Nanobody design against a bacterial antibiotic biosynthesis monooxygenase

Target, antibiotic biosynthesis monooxygenase: MSEARVSNNKTEFAVIYQWLIKPGKETQFRKAWEGLTLLQMNNRGSRGSRLHKSEQGTWIAYAQWVDKKSWEASCEQKPEDEMWSQLMLDAVEDTWPPTFLAPIADHLMPEQLASQGLTGPHVKH

Starting nanobody (the binder, numbered sequentially along its chain): QVQLVESGGGLVQPGGSLRLSCAASGIDISIAITGWYRQAPGKQRELVARSYVLGSTYYADSVKGRFTISRDNDKSTVYLQMNSLKPEDTAVYYCNILSRSGSPFLFTRSWGQGTQVTVSS

This is the structural model for those sequences.
Amino acid sequence: MSEARVSNNKTEFAVIYQWLIKPGKETQFRKAWEGLTLLQMNNRGSRGSRLHKSEQGTWIAYAQWVDKKSWEASCEQKPEDEMWSQLMLDAVEDTWPPTFLAPIADHLMPEQLASQGLTGPHVKH
Amino acid sequence: QVQLVESGGGLVQPGGSLRLSCAASGIDISIAITGWYRQAPGKQRELVARSYVLGSTYYADSVKGRFTISRDNDKSTVYLQMNSLKPEDTAVYYCNILSRSGSPFLFTRSWGQGTQVTVSS
Repeated sequence: MSEARVSNNKTEFAVIYQWLIKPGKETQFRKAWEGLTLLQMNNRGSRGSRLHKSEQGTWIAYAQWVDKKSWEASCEQKPEDEMWSQLMLDAVEDTWPPTFLAPIADHLMPEQLASQGLTGPHVKH
Repeated sequence: QVQLVESGGGLVQPGGSLRLSCAASGIDISIAITGWYRQAPGKQRELVARSYVLGSTYYADSVKGRFTISRDNDKSTVYLQMNSLKPEDTAVYYCNILSRSGSPFLFTRSWGQGTQVTVSS
């Protein structure tokens, strides 16, 4: 058994979300989703997320987290922003249960380093 | 555990009115999407009315102008006021609520057991 690795903010947990968006509320949903996602990256252990529109017309987010405990702790706190949370639910027509994932192999190409500045100021302590 | 209990159904003559109630426990309806569906025998369940978190509403074309969805947050109760009832409105009516489930990205849909509305001369 190899020695436990030093933690360096690697992704050990991912979750897939799926929604059907109320017609005409797509921009509202996306903005709320983006606002909440950026707050989770800054404050709660999110390793980022990608929002997709599927060929079936549903929207799917693939969200990466440091670990499942960080995701669970985030779920137990108040929403990161109450207004964004209400706007997001208001835009939803239907929803699916989440899919929880443990990464077991990763060959994704890295994003360009320019994205390090996308969230603004670091989390304050 | 969310529980939804409908009441207020019954037998009514055409042109009459009924008010359905849905008592919700285990959930804060002020921050939920609430709705009413109905299902007549041998037909698919259909959305009748829905009230969204920020106040907008939806009504099926067959009920617009006759039905009104509302809620009383203090009583944790959702209402459907049904006026000018027609035989075609005969169905089991179900309360439905969509709410957050911990995360602002997770939602749960809950259903009541239904209440019968019968409109006949």

All structures and binding outcomes described here were computed, and none was measured.

Trial 1. I33V+L106I, made on the starting nanobody, was favored by the calculation. In CDR1, the smaller V33 kept the contact with target L89 and added target D90. In CDR3, I106 lay against target Y17, W71 and P98, as leucine had. Binder V53 and L54 also gained packing with target D90 and M83, respectively. A better hydrophobic fit was plausible, but neither replacement could be credited alone. The pair became the baseline.

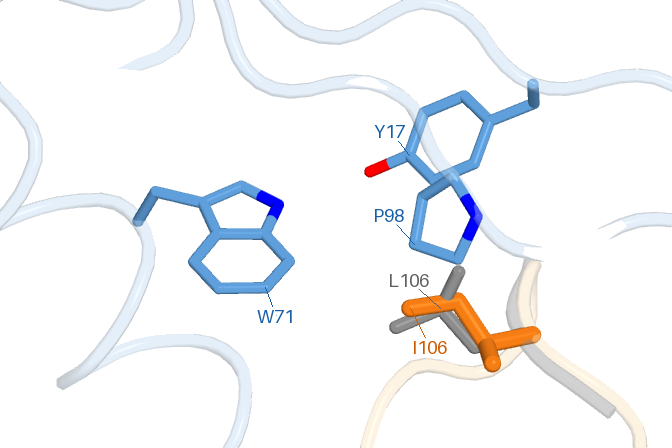
Binder L106I, with the old side chain in gray, the new one in orange, and target Y17, W71 and P98 in blue. Dashes in these pictures mark polar contacts in a single prediction; some don't hold up in repeat predictions, and the text doesn't count them.

Trial 2. With Y52F+L54F, both in CDR2, predicted binding was weaker. F52 still touched target K22 and D90 but lacked the hydroxyl that had hydrogen-bonded to K22. F54 kept leucine's contacts with target M83, Q86 and L87 and its backbone hydrogen bond to D90, and now also rested against D90. The lost polar contact was a possible cause, as was the bulkier ring at 54. The baseline stood.

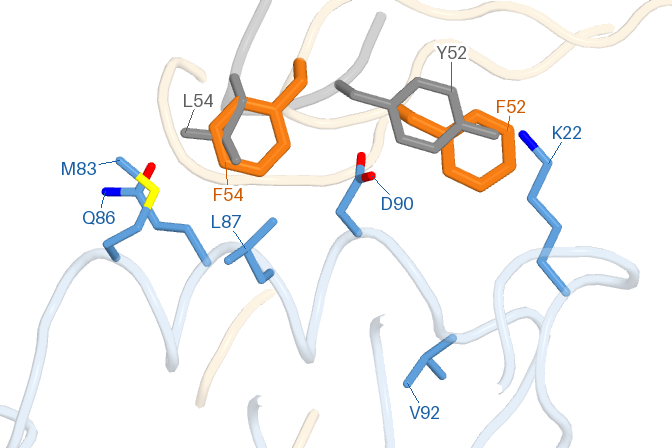
Binder Y52F+L54F with target K22, M83, Q86, L87, D90 and V92.

Trial 3. S56D was predicted to be beneficial. This CDR2 serine had no consistent partner on the target, whereas aspartate formed salt bridges with target K22 and K25. The gain probably came from setting a negative charge beside these loop lysines. Among other shifts, binder R109 gained a salt bridge to target D94. D56 was carried forward in the baseline.

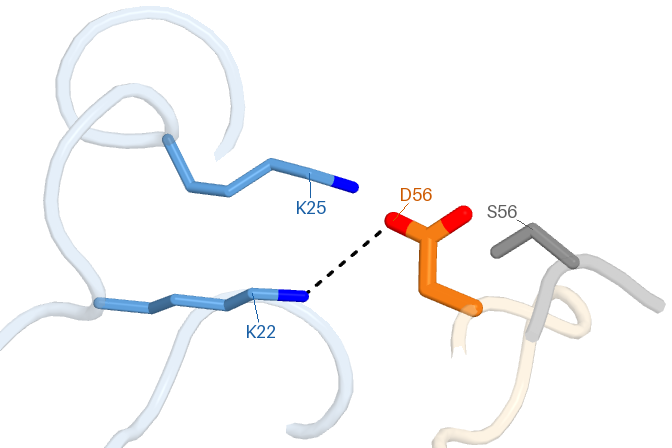
Binder S56D with target K22 and K25.

Trial 4. The calculation disfavored Y52F on its own. In this baseline, binder Y52 leaned on target K22 and hydrogen-bonded to target E93. Phenylalanine retained K22 and picked up target D90, but could not bond to E93, and binder V53 lost its contact with target L89. This suggested that a polar tip suited these charged surroundings better than a bare ring. The replacement was dropped.

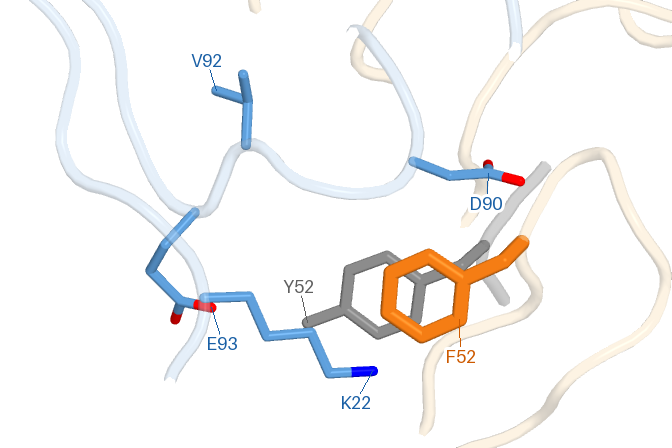
Binder Y52F with target K22, D90, V92 and E93.

Trial 5. Y52F+R109H made predicted binding much weaker. F52 again gave up the bond to target E93. In CDR3, R109 had formed a salt bridge with target D94 and a hydrogen bond to the E93 backbone, while the shorter, mostly uncharged histidine offered only a hydrogen bond to D94. Binder R50 also traded its E93 salt bridge for a bond to that residue's backbone. Lost charge pairing along this acidic strand probably added to the cost of Y52F. Neither replacement was kept.

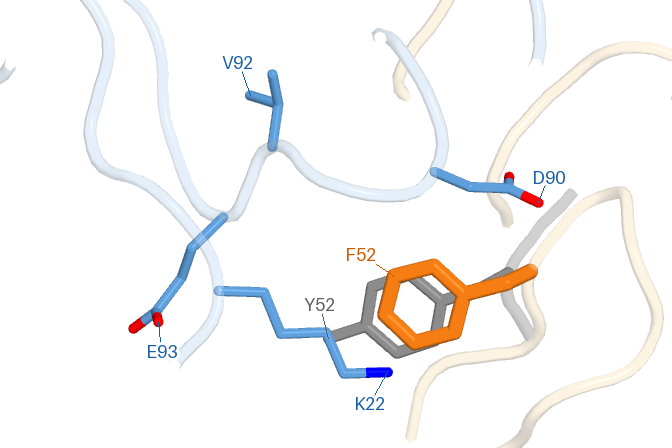
Binder Y52F beside target K22, D90, V92 and E93.

Trial 6. V33I+Y52F was predicted to be strongly deleterious. I33 touched target L89 just as valine had, and F52 once more exchanged the target E93 hydrogen bond for contact with D90. The penalty exceeded that of Y52F alone, which pointed to a cost from isoleucine, although its contacts did not show why. The baseline was unchanged.

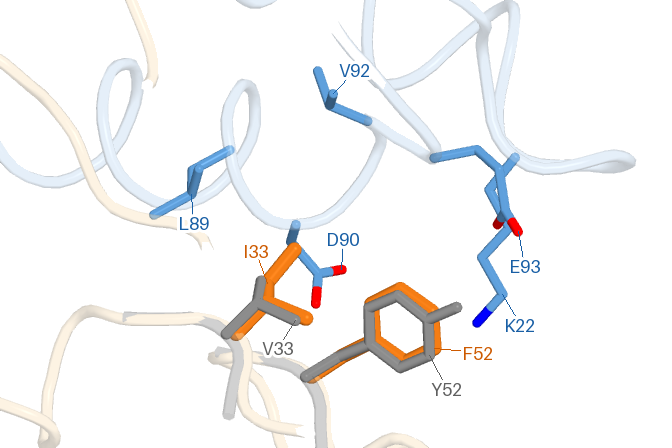
Binder V33I+Y52F with target K22, L89, D90, V92 and E93.

Trial 7. L54Y+P104H was strongly disfavored by the calculation. Y54 preserved leucine's interactions with target D90, reached target Q86 and L87, and hydrogen-bonded to Q86. In CDR3, H104 kept target L36, added contacts with target Q77, D81 and S85, and hydrogen-bonded to D81 and the E76 backbone, while proline's backbone bond to S85 disappeared. These mostly richer contacts did not explain the result, and both replacements were discarded.

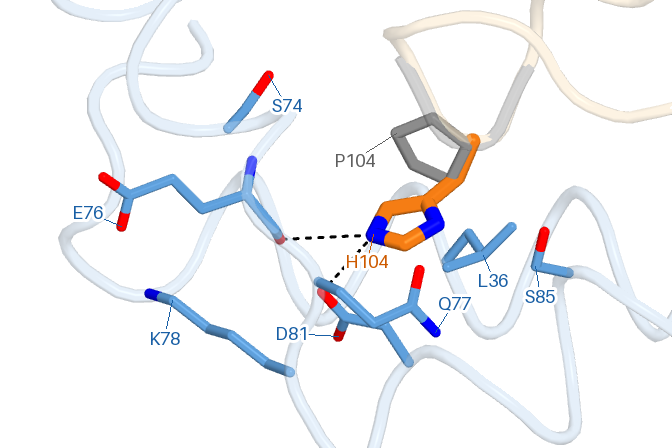
Binder P104H with target L36, E76, Q77, D81 and S85.

Trial 8. Predicted binding was much weaker with D56W+P104M. Tryptophan only grazed target K25, where aspartate had formed salt bridges with K22 and K25. M104 stayed against target L36 but lost the backbone hydrogen bond to target S85. Removing the lysines' acidic partner was a likely contributor, though the replacements were not separated. The baseline was retained.

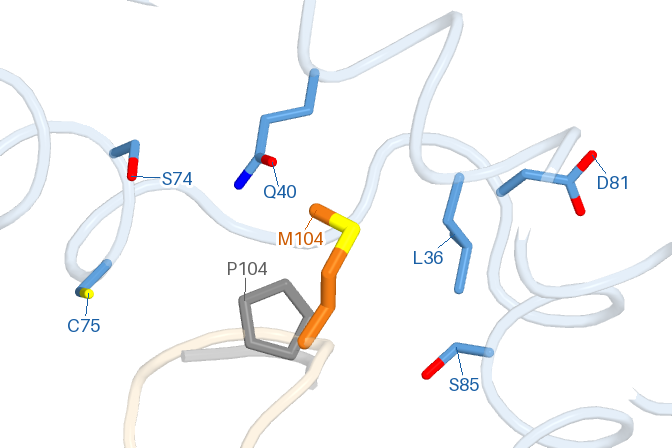
Binder P104M with target L36, Q40, S74, C75, D81 and S85.

Trial 9. V33I alone, a return to the starting residue, was predicted to be strongly deleterious. Isoleucine kept target L89 and added D90, but binder I31 lost target Q86 and binder D56 lost its salt bridge to target K22. The extra methylene may have crowded a tight site and shifted nearby loops. This fitted trial 6 and suggested that valine had contributed in trial 1. V33 stayed.

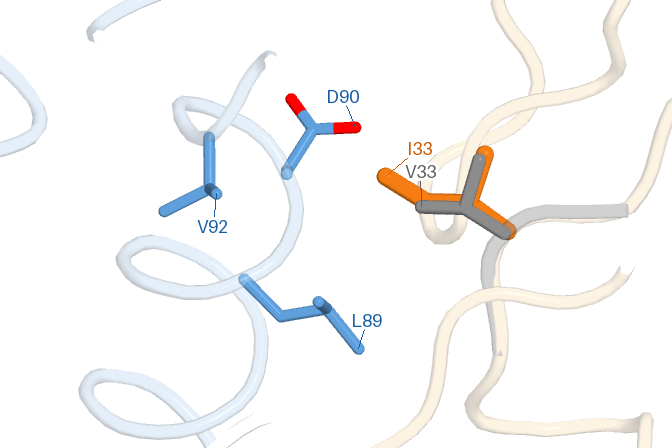
Binder V33I with target L89, D90 and V92.

Trial 10. F107L, in CDR3, gave weaker predicted binding. Phenylalanine had sat among target W19, M88, L89 and V92. Leucine held L89 and V92 and gained target T95, but no longer reached W19 or M88, and the salt bridge from binder D56 to target K22 was lost. The broad aromatic ring appeared to fill this hydrophobic patch better, and F107 remained in the baseline.

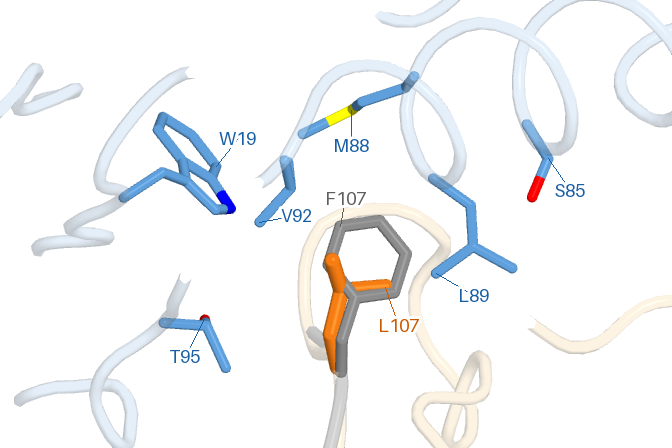
Binder F107L with target W19, M88, L89, V92 and T95.

Trial 11. The calculation strongly disfavored A32P. Alanine had only brushed target L89, and proline made fuller contact, while neighboring binder I31 lost target Q86. Proline restricts the backbone and removes an amide hydrogen, so it may have strained CDR1, but the contacts alone did not account for so large a penalty. A32 was kept.

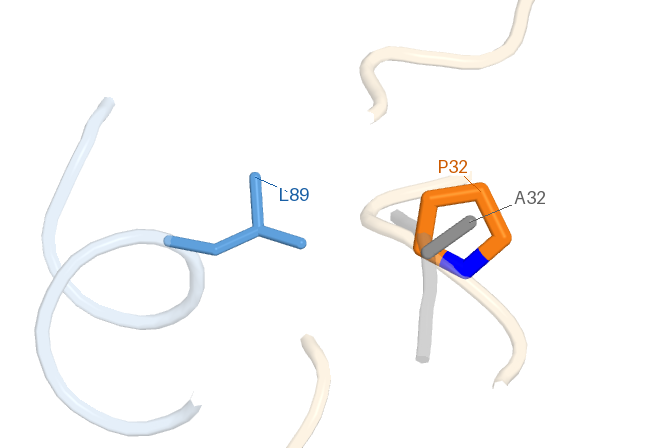
Binder A32P with target L89.

Trial 12. With Y52R+S103W, predicted binding was stronger. R52 formed a salt bridge with target E93 in place of tyrosine's hydrogen bond, and bonded to the target backbone at D90 and V92. In CDR3, S103 had scarcely reached target Y17, W71 and C75, whereas tryptophan settled against target W71 and E72. There were apparent costs: R52 lay near the like charge of target K22, and binder D56 lost its K22 salt bridge and approached acidic target D90. The new polar bonds, the added packing or both presumably outweighed these. The pair entered the baseline.

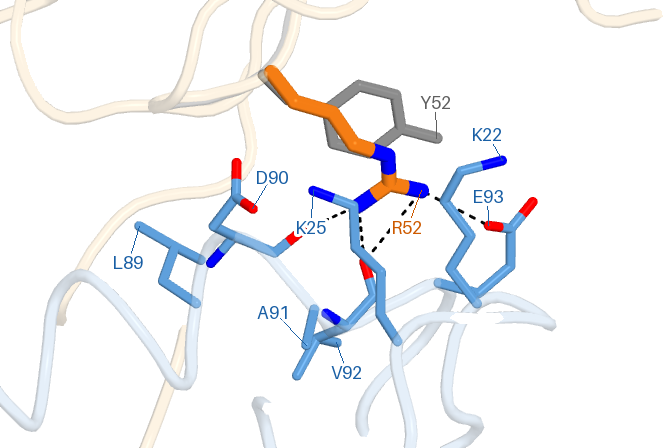
Binder Y52R with target K22, K25, D90, V92 and E93.

Trial 13. V53T+I106K was predicted to be strongly deleterious. In CDR2, T53 kept the backbone bond to target D90 and added a side-chain hydrogen bond, but lost valine's packing against target L89 and D90. K106 retained target P98 while losing Y17 and W71. Each replacement put a polar group where a hydrophobic side chain had fitted, and either could have driven the loss. Both were dropped.

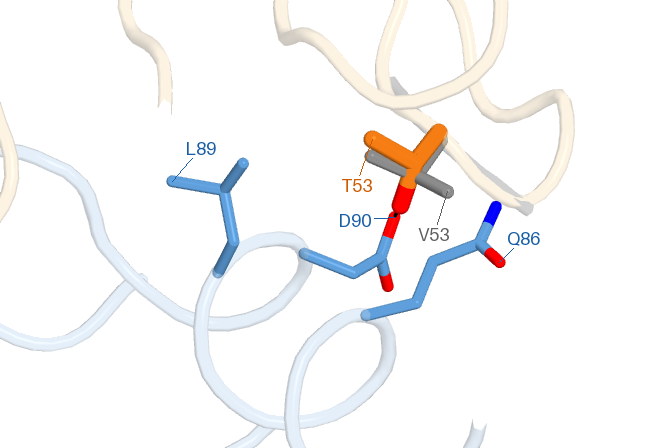
Binder V53T with target Q86, L89 and D90.

Trial 14. I31V was predicted to be neutral. Both side chains touched target Q86, and no other contacts changed, so isoleucine's extra carbon seemed to matter little at this CDR1 position. The baseline kept I31.

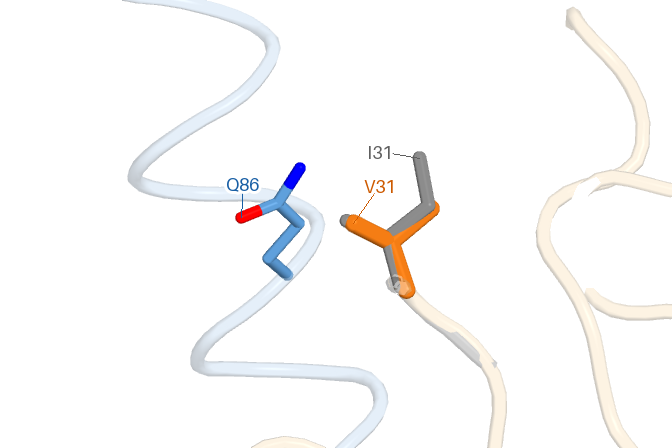
Binder I31V with target Q86.

Trial 15. S99R+F107Y, both in CDR3, was disfavored by the calculation. Like serine, R99 made only glancing contact with target L89. Y107 retained target W19, L89, V92 and T95 but lost M88, and binder F105 lost target T37. A hydroxyl may have suited this nonpolar patch poorly, although a cost from arginine could not be excluded. The baseline stood.

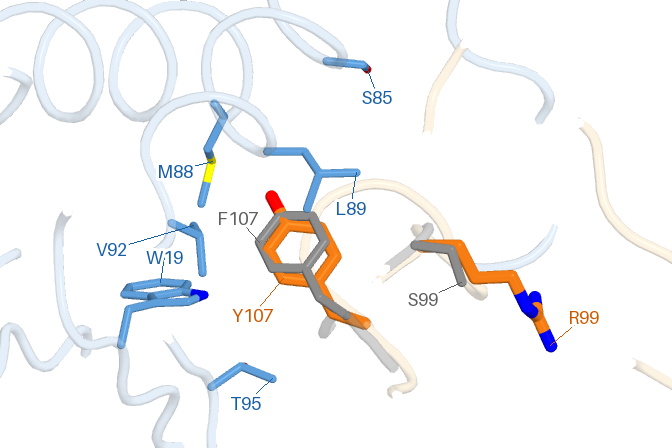
Binder S99R+F107Y with target W19, M88, L89, V92 and T95.

Trial 16. P104K left predicted binding about the same. In this baseline proline touched target E76. Lysine also reached target L36, C75 and Q77, formed a salt bridge with D81, and made hydrogen bonds to the target backbone at S74 and C75. Meanwhile, binder R100 lost packing with target E82 and a hydrogen bond to S85, and binder F105 lost target Q40. Gains and losses may have cancelled. P104 was retained, though proline itself appeared dispensable.

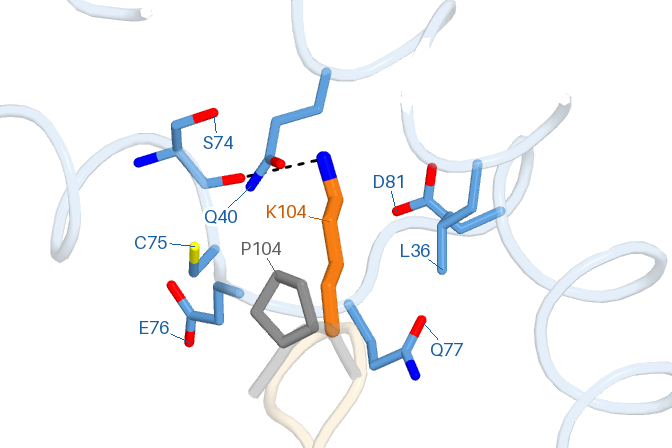
Binder P104K with target L36, S74, C75, E76, Q77 and D81.

Trial 17. D56I was predicted to be deleterious. Isoleucine removed the like-charge approach to target D90, but also the salt bridge to target K25, and found no lasting contact of its own. Binder V53 lost its packing against target L89 and D90 as well. In line with trials 3 and 8, pairing with a lysine seemed worth more than relief from repulsion. D56 stayed.

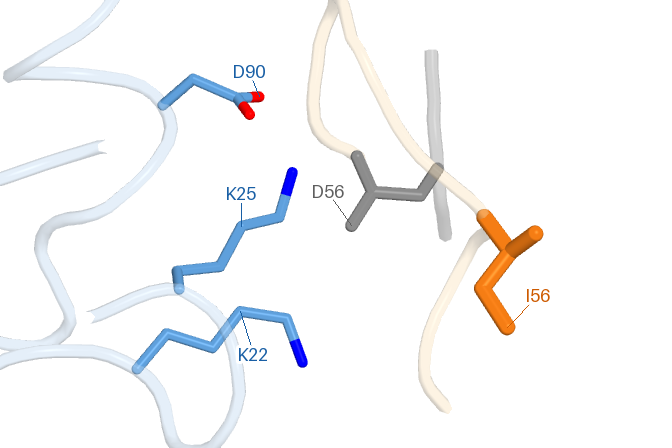
Binder D56I with target K22, K25 and D90.

Trial 18. Predicted binding was weaker with R52W. Tryptophan lay against target K22 and D90 and kept a hydrogen bond to the target V92 backbone, but lost arginine's bond to the D90 backbone and its E93 salt bridge. Binder R50 also lost its salt bridge to target E93. Binder D56 paired with target K22 again, which apparently did not compensate. As in trial 4, polar contact with E93 seemed important, and R52 was kept.

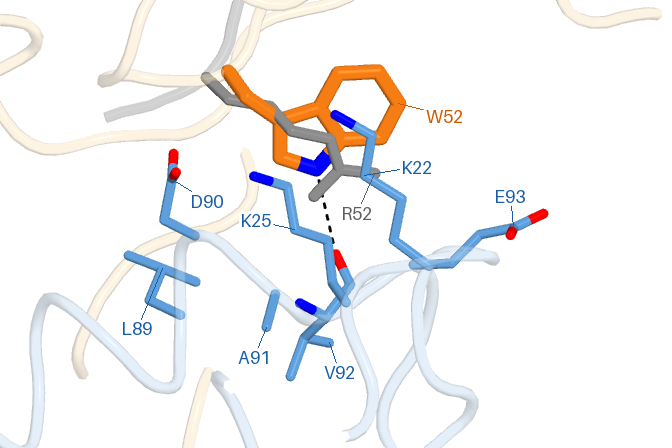
Binder R52W with target K22, K25, D90, V92 and E93.

The best design was the baseline set in trial 12, carrying I33V+Y52R+S56D+S103W+L106I. Its predicted binding was much stronger than that of the starting nanobody, and its interface was modelled with confidence.

Final nanobody: QVQLVESGGGLVQPGGSLRLSCAASGIDISIAVTGWYRQAPGKQRELVARSRVLGDTYYADSVKGRFTISRDNDKSTVYLQMNSLKPEDTAVYYCNILSRSGWPFIFTRSWGQGTQVTVSS

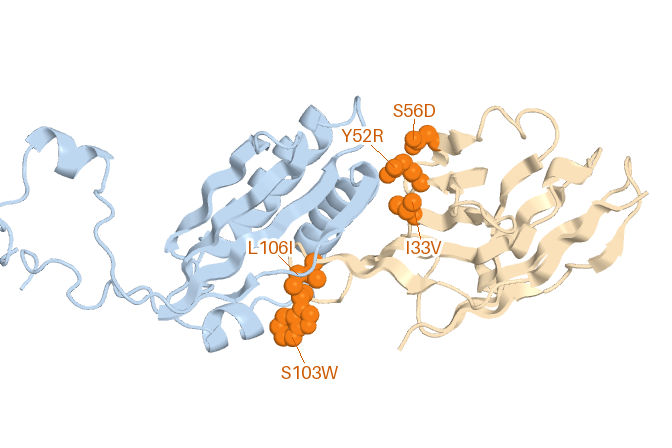
The whole final complex, with the target in pale blue, the binder in pale orange and the side chains that differ from the start as orange spheres.

Overall, the predictions favored a binder that met this target's nonpolar surface with hydrophobic CDR3 side chains. Binder F105, never varied, sat among target Y17, W19, W33, L36 and M88. Isoleucine at binder 106 covered target Y17, W71 and P98, and phenylalanine at 107 was preferred to leucine against target W19 and M88. Tryptophan at binder 103 extended this surface to target E72, though it was favored only in a trial shared with R52. Beside target L89, the calculation clearly preferred valine to isoleucine at binder 33, while binder V53 and L54 supplied further packing and backbone bonds to target D90.

For the charged surface, the predictions favored complementary charges: arginines at binder 50 (never varied), 52 and 109 facing target E93 and D94, and aspartate at binder 56 near target K22 and K25. They argued against phenylalanine or tryptophan at binder 52, a hydrophobic residue at 56 and proline at 32. On the evidence of paired replacements only, they also discouraged aromatics at binder 54, histidine at 109, and added polarity at 53, 106 or 107. Valine at binder 31 and lysine at 104 were tolerated without benefit, and extra contacts alone were no reliable sign of stronger predicted binding.